# Fitting a helical minibinder to a DUF971 domain

A binder at this site faces a mixed surface: aromatic and aliphatic side chains lie among charged groups and exposed loop backbone. It has to cover the nonpolar parts without cutting polar groups off from water or a partner. The target is a bacterial DUF971 domain-containing protein, and the binder has 94 residues. All structures and binding outcomes here are computed, not measured.

Target sequence: MPTRPVDLKKADEQTLQIDWEDGETSFYPLAFLRRRCPCASCEEARHAKTASNPFRVLQPHEIITDQVTVVRAEVVGRYALHFDWSDGHHEGIYTFDFLRELAQEEVCRKLKEEREQTKG

Starting binder: MSDLEKLEKMLESLAEAFAEKYGEEGEEFKEEGSEFVKEVLKKYKSSLEAAKALDEFFEEYAELGDEEFRDLLYDMQYEIFKHLRRYYRRRRRR

Co-folded model of the target and the binder:
């Protein structure tokens, strides 16, 4: 059963923290979340980077800096978050299942471990 | 099967579960839901707008059912959203 977030906060300027109903906590680099945006445009852009078209030119909205932040977050139904990003991107709908799946990626697991290990 | 047909089948499954407990209200949900989905897909150009409209519709019916129906409806909202997203991605690629 997918659980729902009970709190969202910026753990620091570049890290989103989600506290979940089941007691788990997840940490996400904001640039990582933005690069993993599941909308059609972002999925197509990721596919094009692995495609065999060497002449493809990246569009401005396809260039994601490490400085990107979340301007606004809202809950969609009982199943997702929608983010407005500082680069103007606002098409991404991140389901709670997807966010929990992303939390298992190495960058997120290591970030969680670092933050939890700062306490003795 | 088209994404619209899959959405209609999912609504039919919800309607059957609701009708088993509540009778004619389940059949109304199926008919109204099917027509509403068609209207939403005509009116809105993004999966976000469509999902918000459908979620509002489903919430009206969530008040009519018991907790078991609401749990079913809320579990299906995610599946419905996935089909909506696929539908709009296909329209975008055409």
């Amino acid at each position: 059963m997918p659980t729902r977030p009970v709190d969202l906060k910026k753990a620091d300027e570049q890290t989103l923290q989600i506290d979940w109903e089941d007691g788990e906590t997840s940490f996400y680099p904001l640039a990582f979340l933005r690069r993993r945006c599941p909308c059609a445009s972002c999925e197509e852009a990721r596919h094009a980077k692995t495609a065999s078209n060497p002449f493809r030119v990246l569009q401005p909205h396809e260039i994601i800096t490490d400085q990107v932040t979340v301007v606004r977050a809202e809950v969609v139904g009982r199943y997702a978050l929608h983010f407005d990003w500082s680069d103007g991107h606002h098409e991404g709908i991140y389901t709670f299942d997807f966010l929990r799946e992303l939390a298992q990626e190495e960058v997120c697991r290591k970030l969680k471990e670092e933050r939890e290990q700062t306490k003795g | 099967m088209s994404d619209l047909e899959k959405l209609e089948k999912m609504l039919e499954s919800l309607a059957e579960a609701f009708a088993e407990k509540y009778g004619e209200e389940g059949e109304e949900f199926k008919e109204e839901g099917s027509e509403f989905v068609k209207e939403v897909l005509k009116k809105y150009k993004s999966s976000l707008e469509a999902a918000k409209a459908l979620d509002e519709f489903f919430e009206e019916y969530a008040e009519l059912g018991d907790e078991e129906f609401r749990d079913l409806l809320y579990d299906m909202q995610y599946e419905i959203f996935k089909h909506l997203r696929r539908y709009y991605r296909r329209r975008r690629r055409r």

The starting design meets the target through helices 3 and 4. Every substitution is in the binder, and each mutant is built on and compared with the running best, initially the starting design.

## 1. D55Q, Q77I, Y78I, R92L

Binder Asp55 hydrogen-bonds to target Tyr79, and Gln77 rests against the same ring. Binder Tyr78 covers target Tyr79, Thr95 and Asp97, while Arg92 hydrogen-bonds to target Ser41.

The mutant is predicted to bind far worse and has no reliable pose. Changing several partners of Tyr79 together may undo the packing around it.

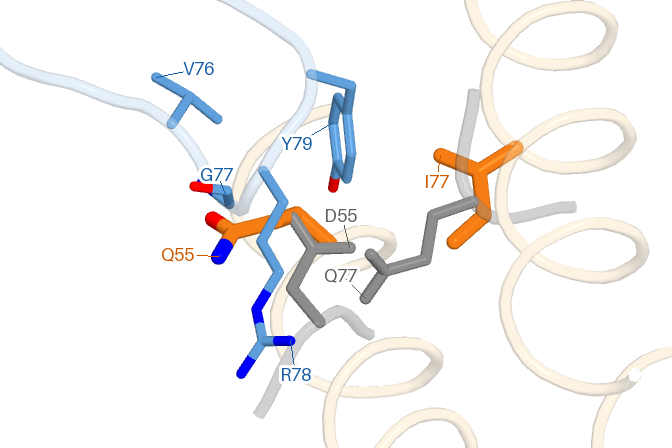
D55Q and Q77I near target Val76, Gly77, Arg78 and Tyr79, with old side chains gray, new ones orange and target residues blue. The close-ups each come from a single predicted structure, whose polar contacts are dashed; the discussion ignores those that don't recur across predictions.

## 2. L48I, D55W

Binder Leu48 lies against target His82 and Ile93, and Asp55 against target Tyr79.

The pair is expected to weaken binding sharply, and the binder cannot be placed with confidence. Tryptophan may be too bulky here, or the β-branched isoleucine may suit the helix poorly.

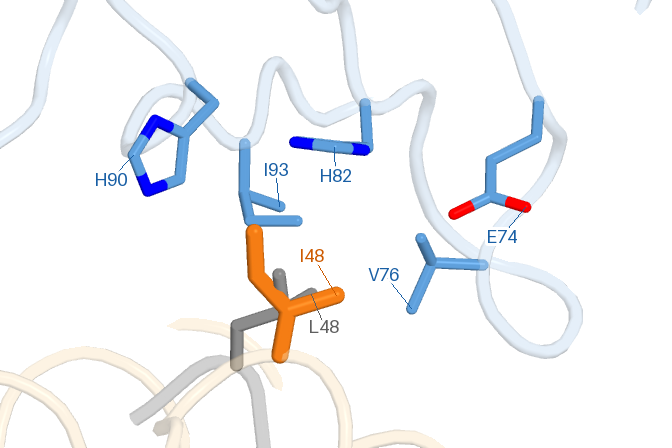
L48I near target His82, His90 and Ile93.

## 3. L48I, K52N, D75Q, R89I

Besides replacing Leu48, this mutant changes binder Lys52, salt-bridged to target Glu74; Asp75, grazing target Met1; and Arg89, which hydrogen-bonds to the backbone of target Pro38 and touches Ala40.

The predicted consequence is greatly weakened binding, with no dependable pose. Isoleucine cannot supply Arg89's side-chain hydrogen bond, one of several possible causes.

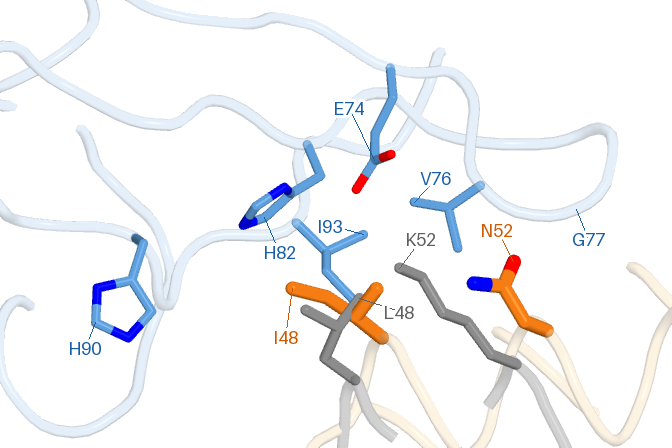
L48I and K52N near target Glu74, Val76, His82 and Ile93.

## 4. L48Y, F81V, R85F, R92L

Binder Phe81 spans target Tyr79, Ile93 and Thr95, and Arg85 brushes target Pro38 and Ile93. Leu48 and Arg92 have the contacts already described.

This mutant probably binds far worse, and its placement is uncertain. Valine could leave a gap where the phenyl ring sat, though the substitutions cannot be separated here.

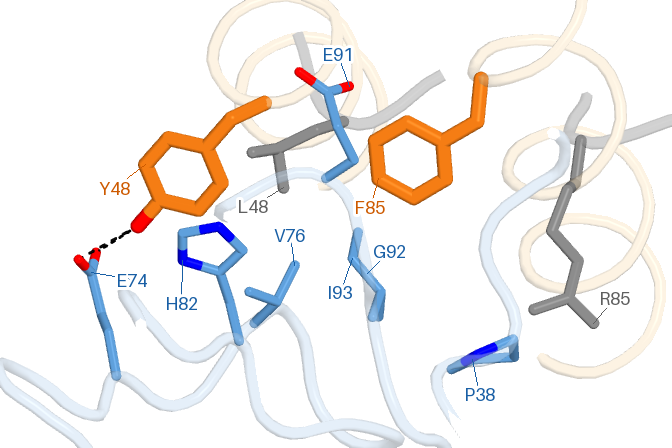
L48Y and R85F near target Pro38, His82, Glu91 and Ile93.

## 5. Y74F, Y78A, F81Y, R92W

Binder Tyr74 leans on target Arg78, Tyr78 and Phe81 share target Tyr79 and Thr95, and Arg92 reaches target Ser41.

These substitutions are expected to weaken binding severely, and no convincing complex emerges. Losing the Tyr78 ring is a plausible cause, as is adding a hydroxyl to the packed Phe81.

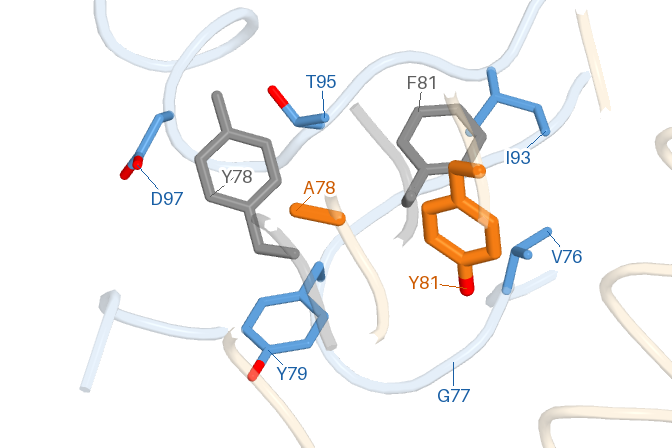
F81Y and Y78A near target Tyr79, Ile93, Thr95 and Asp97.

## 6. L48Y

Only binder Leu48, the partner of target His82 and Ile93, changes.

The modelled consequence is stronger binding, and this mutant becomes the running best. Tyr48 keeps both partners and extends to target His90 and Glu91, while binder Ala51 settles onto target Ile93. A broad ring with a polar tip seems to suit this histidine-rich patch, even though binder Asp55 leaves target Tyr79 and Glu59 loses its salt bridge to target Arg78. The result points to the other substitutions as the trouble in mutant 4.

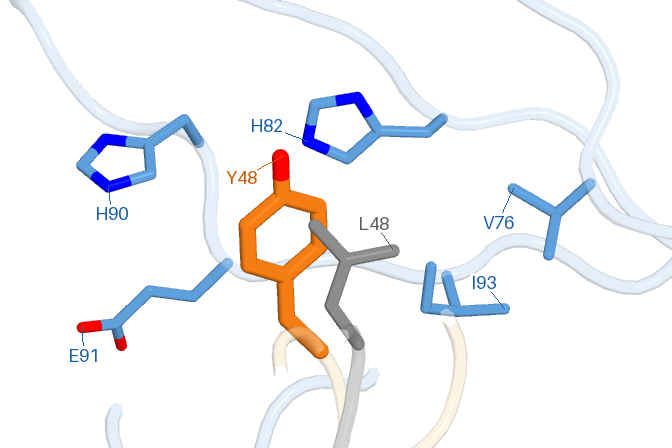
L48Y near target His82, His90, Glu91 and Ile93.

## 7. Y87H, R92A

Binder Tyr87 has no lasting target contact. Arg92 now lies across target Ala40 and Ser41 and forms a salt bridge with Glu44.

The mutant is predicted to bind better, and both substitutions carry forward. His87 stays off the target, and Ala92 touches only target Ala40. The contacts do not explain the gain, although an exposed salt bridge is often worth little, and alanine favors a helix.

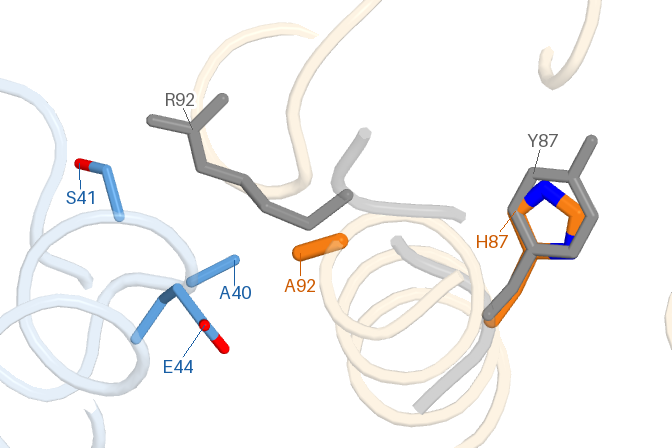
R92A and Y87H, with target Ala40, Ser41 and Glu44.

## 8. R89Y

Binder Arg89 donates a hydrogen bond to the backbone of target Pro38.

R89Y is expected to leave binding about as it is, so the running best stands. Tyr89 keeps the hydrogen bond and lies against target Ala40 and Glu43. Either side chain can apparently serve as the donor.

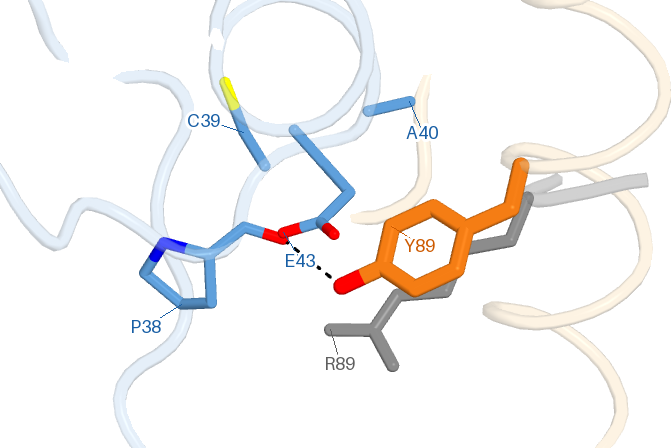
R89Y near target Pro38, Cys39, Ala40 and Glu43.

## 9. K21R, S46T, E59K, R70K

Binder Lys21, Ser46 and Glu59 make no persistent target contact, while Arg70 sits close to the like-charged target Arg78.

The predicted consequence is stronger binding, and this is the new running best. Lys70 only grazes Arg78, Thr46 brushes target Glu91, and Arg21 and Lys59 stay clear. Binder Asp55 now meets target Val76, and Tyr74 meets target Gly77. Eased repulsion may help, but lysine is still positive and no substitution is isolated.

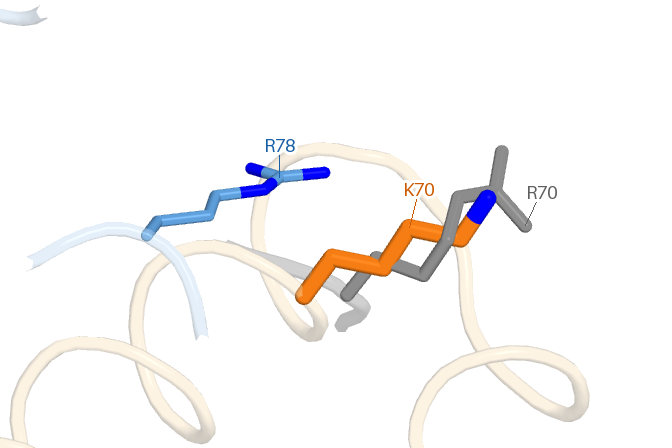
R70K beside target Arg78.

## 10. A51D, K52E, K70H, Q77Y

Binder Ala51 touches target Ile93, Lys52 pairs with target Glu74, Lys70 skims target Arg78, and Gln77 rests on target Tyr79.

The mutant probably binds far worse and yields no trustworthy pose. The new carboxylates look costly: one would face a nonpolar isoleucine, the other a glutamate.

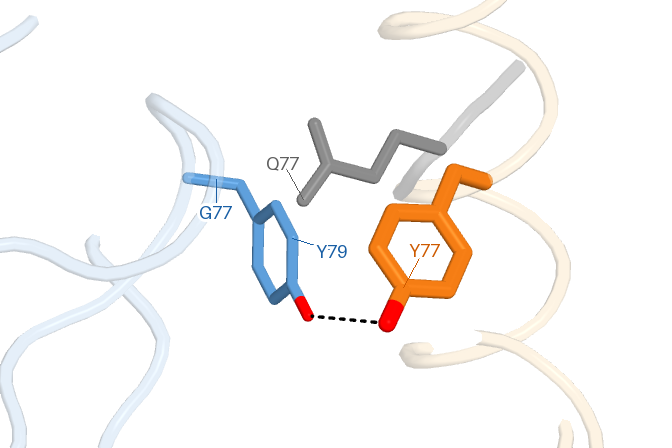
Q77Y near target Gly77 and Tyr79.

## 11. Q77N, Y88H

Binder Gln77 packs against target Tyr79, and Tyr88 makes glancing contact with target Ala40.

The pair is expected to weaken binding greatly. Asn77 only just reaches target Gly77 and Tyr79, His88 has no stable contact, and binder Ala92 loses target Ala40. Asparagine keeps the amide but is a methylene shorter, so reach may matter, although Y88H could share the blame.

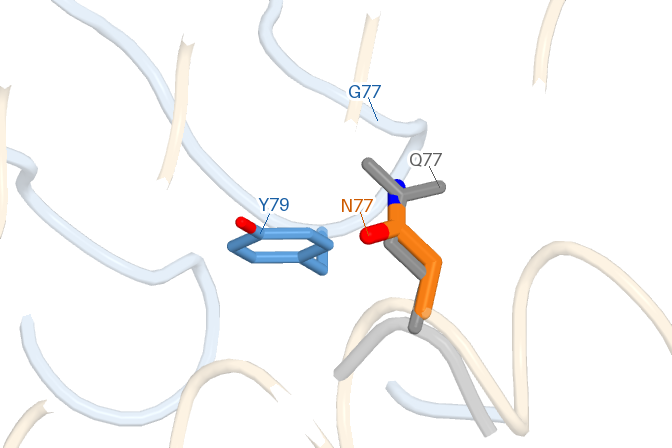
Q77N near target Gly77 and Tyr79.

## 12. S47Q, K52M, R89Y, R91L

Binder Ser47 and Arg91 make no regular target contact, and Lys52 pairs with target Glu74. Arg89 hydrogen-bonds to the target Pro38 backbone and now also touches Ala40 and forms a salt bridge with Glu43.

The computed consequence is stronger binding, and all four carry forward. Met52 gives up the salt bridge to pack against target Val76. Tyr89 keeps the backbone hydrogen bond and covers target Pro38, Ala40 and Glu43. Gln47 brushes the target from Pro38 to Ala40, while Leu91 stays clear. Since R89Y alone made little difference earlier, the nonpolar contact of Met52 is a reasonable but unproven explanation.

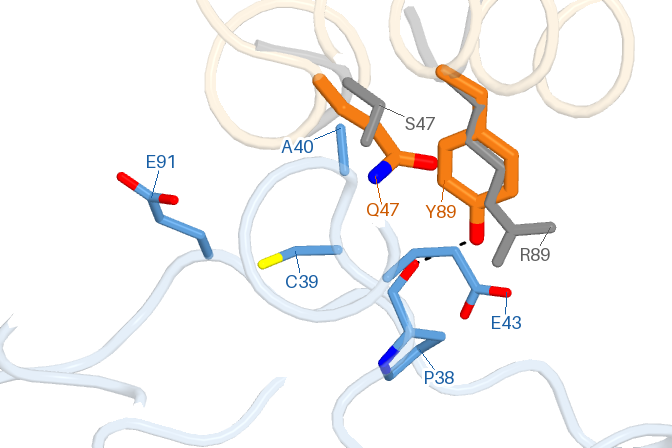
R89Y and S47Q near target Pro38, Cys39, Ala40 and Glu43.

## 13. D71M, Y74R, Q77T, Y89L

Binder Asp71 forms a salt bridge with target Arg78, and Tyr74 covers target Gly77 and Arg78. Gln77 touches target Tyr79, and Tyr89 holds the target Pro38 backbone.

The mutant is predicted to bind far worse, without a settled pose. Removing an acid and adding an arginine beside Arg78 probably turns attraction into repulsion, and leucine cannot replace the Tyr89 hydrogen bond.

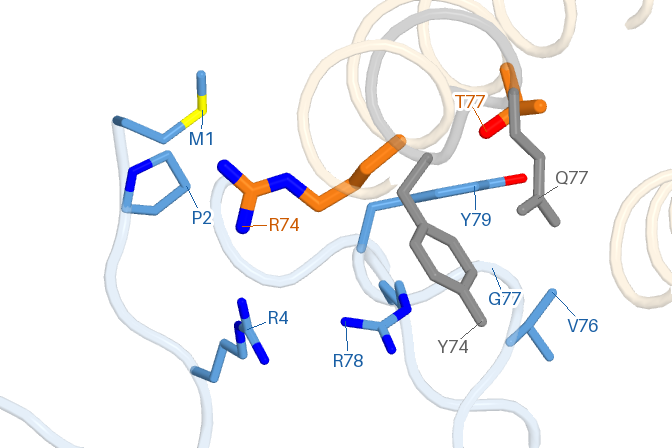
Y74R and Q77T near target Gly77, Arg78 and Tyr79.

## 14. M52V, D55M, Y78L, A92R

Binder Met52 and Asp55 both touch target Val76, and Asp55 hydrogen-bonds to the target Gly77 backbone. Binder Tyr78 covers target Tyr79 and Thr95 and hydrogen-bonds to Asp97, while Ala92 touches target Ala40.

These substitutions are expected to weaken binding drastically, leaving the pose unresolved. Methionine and leucine cannot make the hydrogen bonds of the side chains they replace, which may explain the loss.

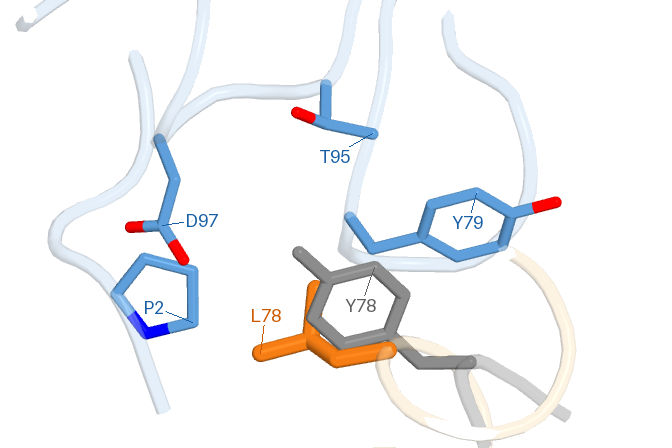
Y78L, laid onto the earlier design's pose, near target Tyr79, Thr95 and Asp97.

## 15. M52Y, D71E, R85F, R93E

Binder Met52 meets target Val76, and Asp71 pairs with target Arg78. Arg85 lightly touches target Thr95, and Arg93 target Glu44.

The predicted consequence is much weaker binding, with no credible pose. A rigid ring may fit poorly where methionine could flex, and R93E brings negative charge toward Glu44.

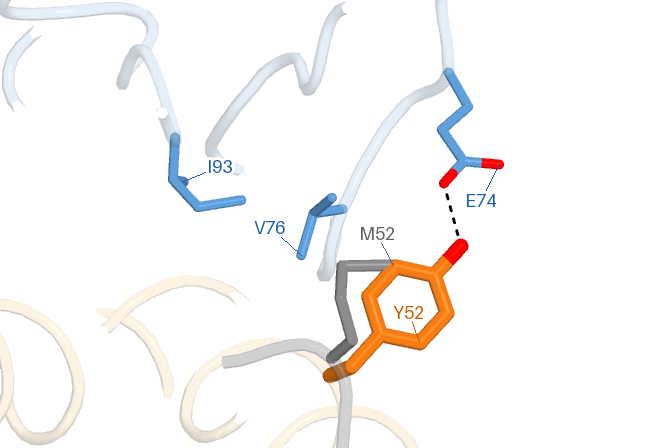
M52Y near target Glu74, Val76 and Ile93.

## 16. A15G, F18M

Binder Ala15 and Phe18 lie in helix 1, away from the interface.

The mutant is predicted to bind better and becomes the running best. Neither new residue makes steady contact with the target, so the contacts offer no explanation. A shift in how the binder's helices pack is possible.

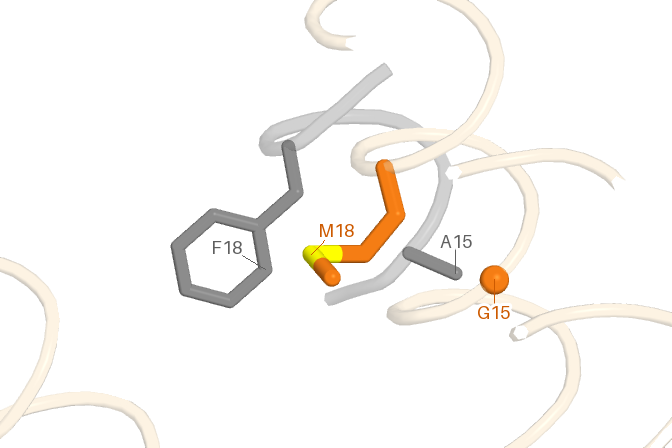
A15G and F18M, with no target residue close enough to draw.

## 17. M1E

Binder Met1, at the amino terminus, has no sustained target contact.

M1E is expected to leave binding essentially unchanged and is not carried forward. Glu1 also stays off the target, probably too distant for its charge to matter.

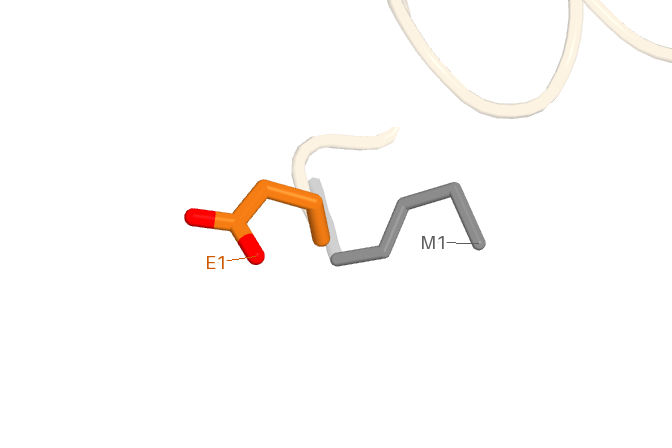
M1E, with no target residue close enough to draw.

## 18. T46I, A51H, Y74G, Y78W

Binder Thr46 grazes target Glu91, Ala51 touches target Ile93, and Tyr74 covers target Gly77 and Arg78. Tyr78 rests on target Tyr79 and Thr95 and hydrogen-bonds to Asp97.

The modelled consequence is far weaker binding, and no reliable pose remains. Glycine removes a packing ring and tends to loosen a helix, while histidine and tryptophan may crowd their sites.

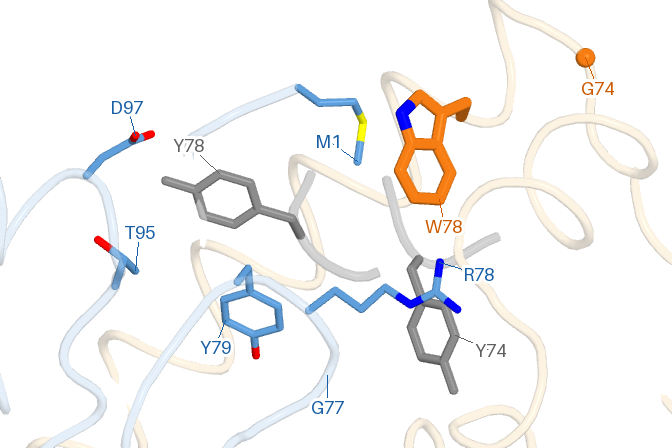
Y78W and Y74G, laid onto the earlier design's pose, near target Gly77, Arg78, Tyr79, Thr95 and Asp97.

## The resulting design

The best design overall is mutant 16, which accumulates the substitutions of mutants 6, 7, 9, 12 and 16. It is predicted to bind far better than the start, with a confidently modelled interface.

Final binder: MSDLEKLEKMLESLGEAMAERYGEEGEEFKEEGSEFVKEVLKKYKTQYEAAMALDEFFKEYAELGDEEFKDLLYDMQYEIFKHLRRHYYRLARR

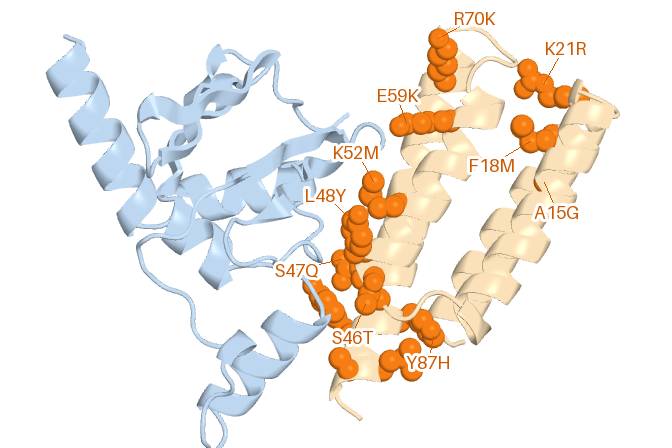
The final complex, with the target pale blue, the binder pale orange and side chains that differ from the start as orange spheres.

## What this target wants

The predictions favor a largely aromatic face on helix 4. Binder Gln77, Tyr78 and Phe81 gather around target Tyr79, with Phe81 extending to target Ile93 and Thr95 and Tyr78 hydrogen-bonding to target Asp97. Target Arg78 is met by the binder's Tyr74 ring and the acids Glu67 and Asp71. Every mutant that alters binder position 74, 77, 78 or 81 is predicted to bind far worse, though each carries other substitutions too.

On helix 3, the best-supported choice is tyrosine at 48, against target His82, His90 and Glu91. The models also favor a small Ala51 over target Ile93, a flexible Met52 against target Val76, and Asp55 to hydrogen-bond to the target Gly77 backbone. Near the binder's end, position 89 appears to need a donor for the target Pro38 backbone, either arginine or tyrosine. Alanine suffices at 92, and Arg93 reaches target His47.

The predictions argue against shrinking the central side chains, crowding position 51, replacing hydrogen-bonding groups with hydrocarbon, and adding like charges beside target Arg78 or Glu74. Salt bridges to target Glu43, Glu44 and Glu74 appear dispensable.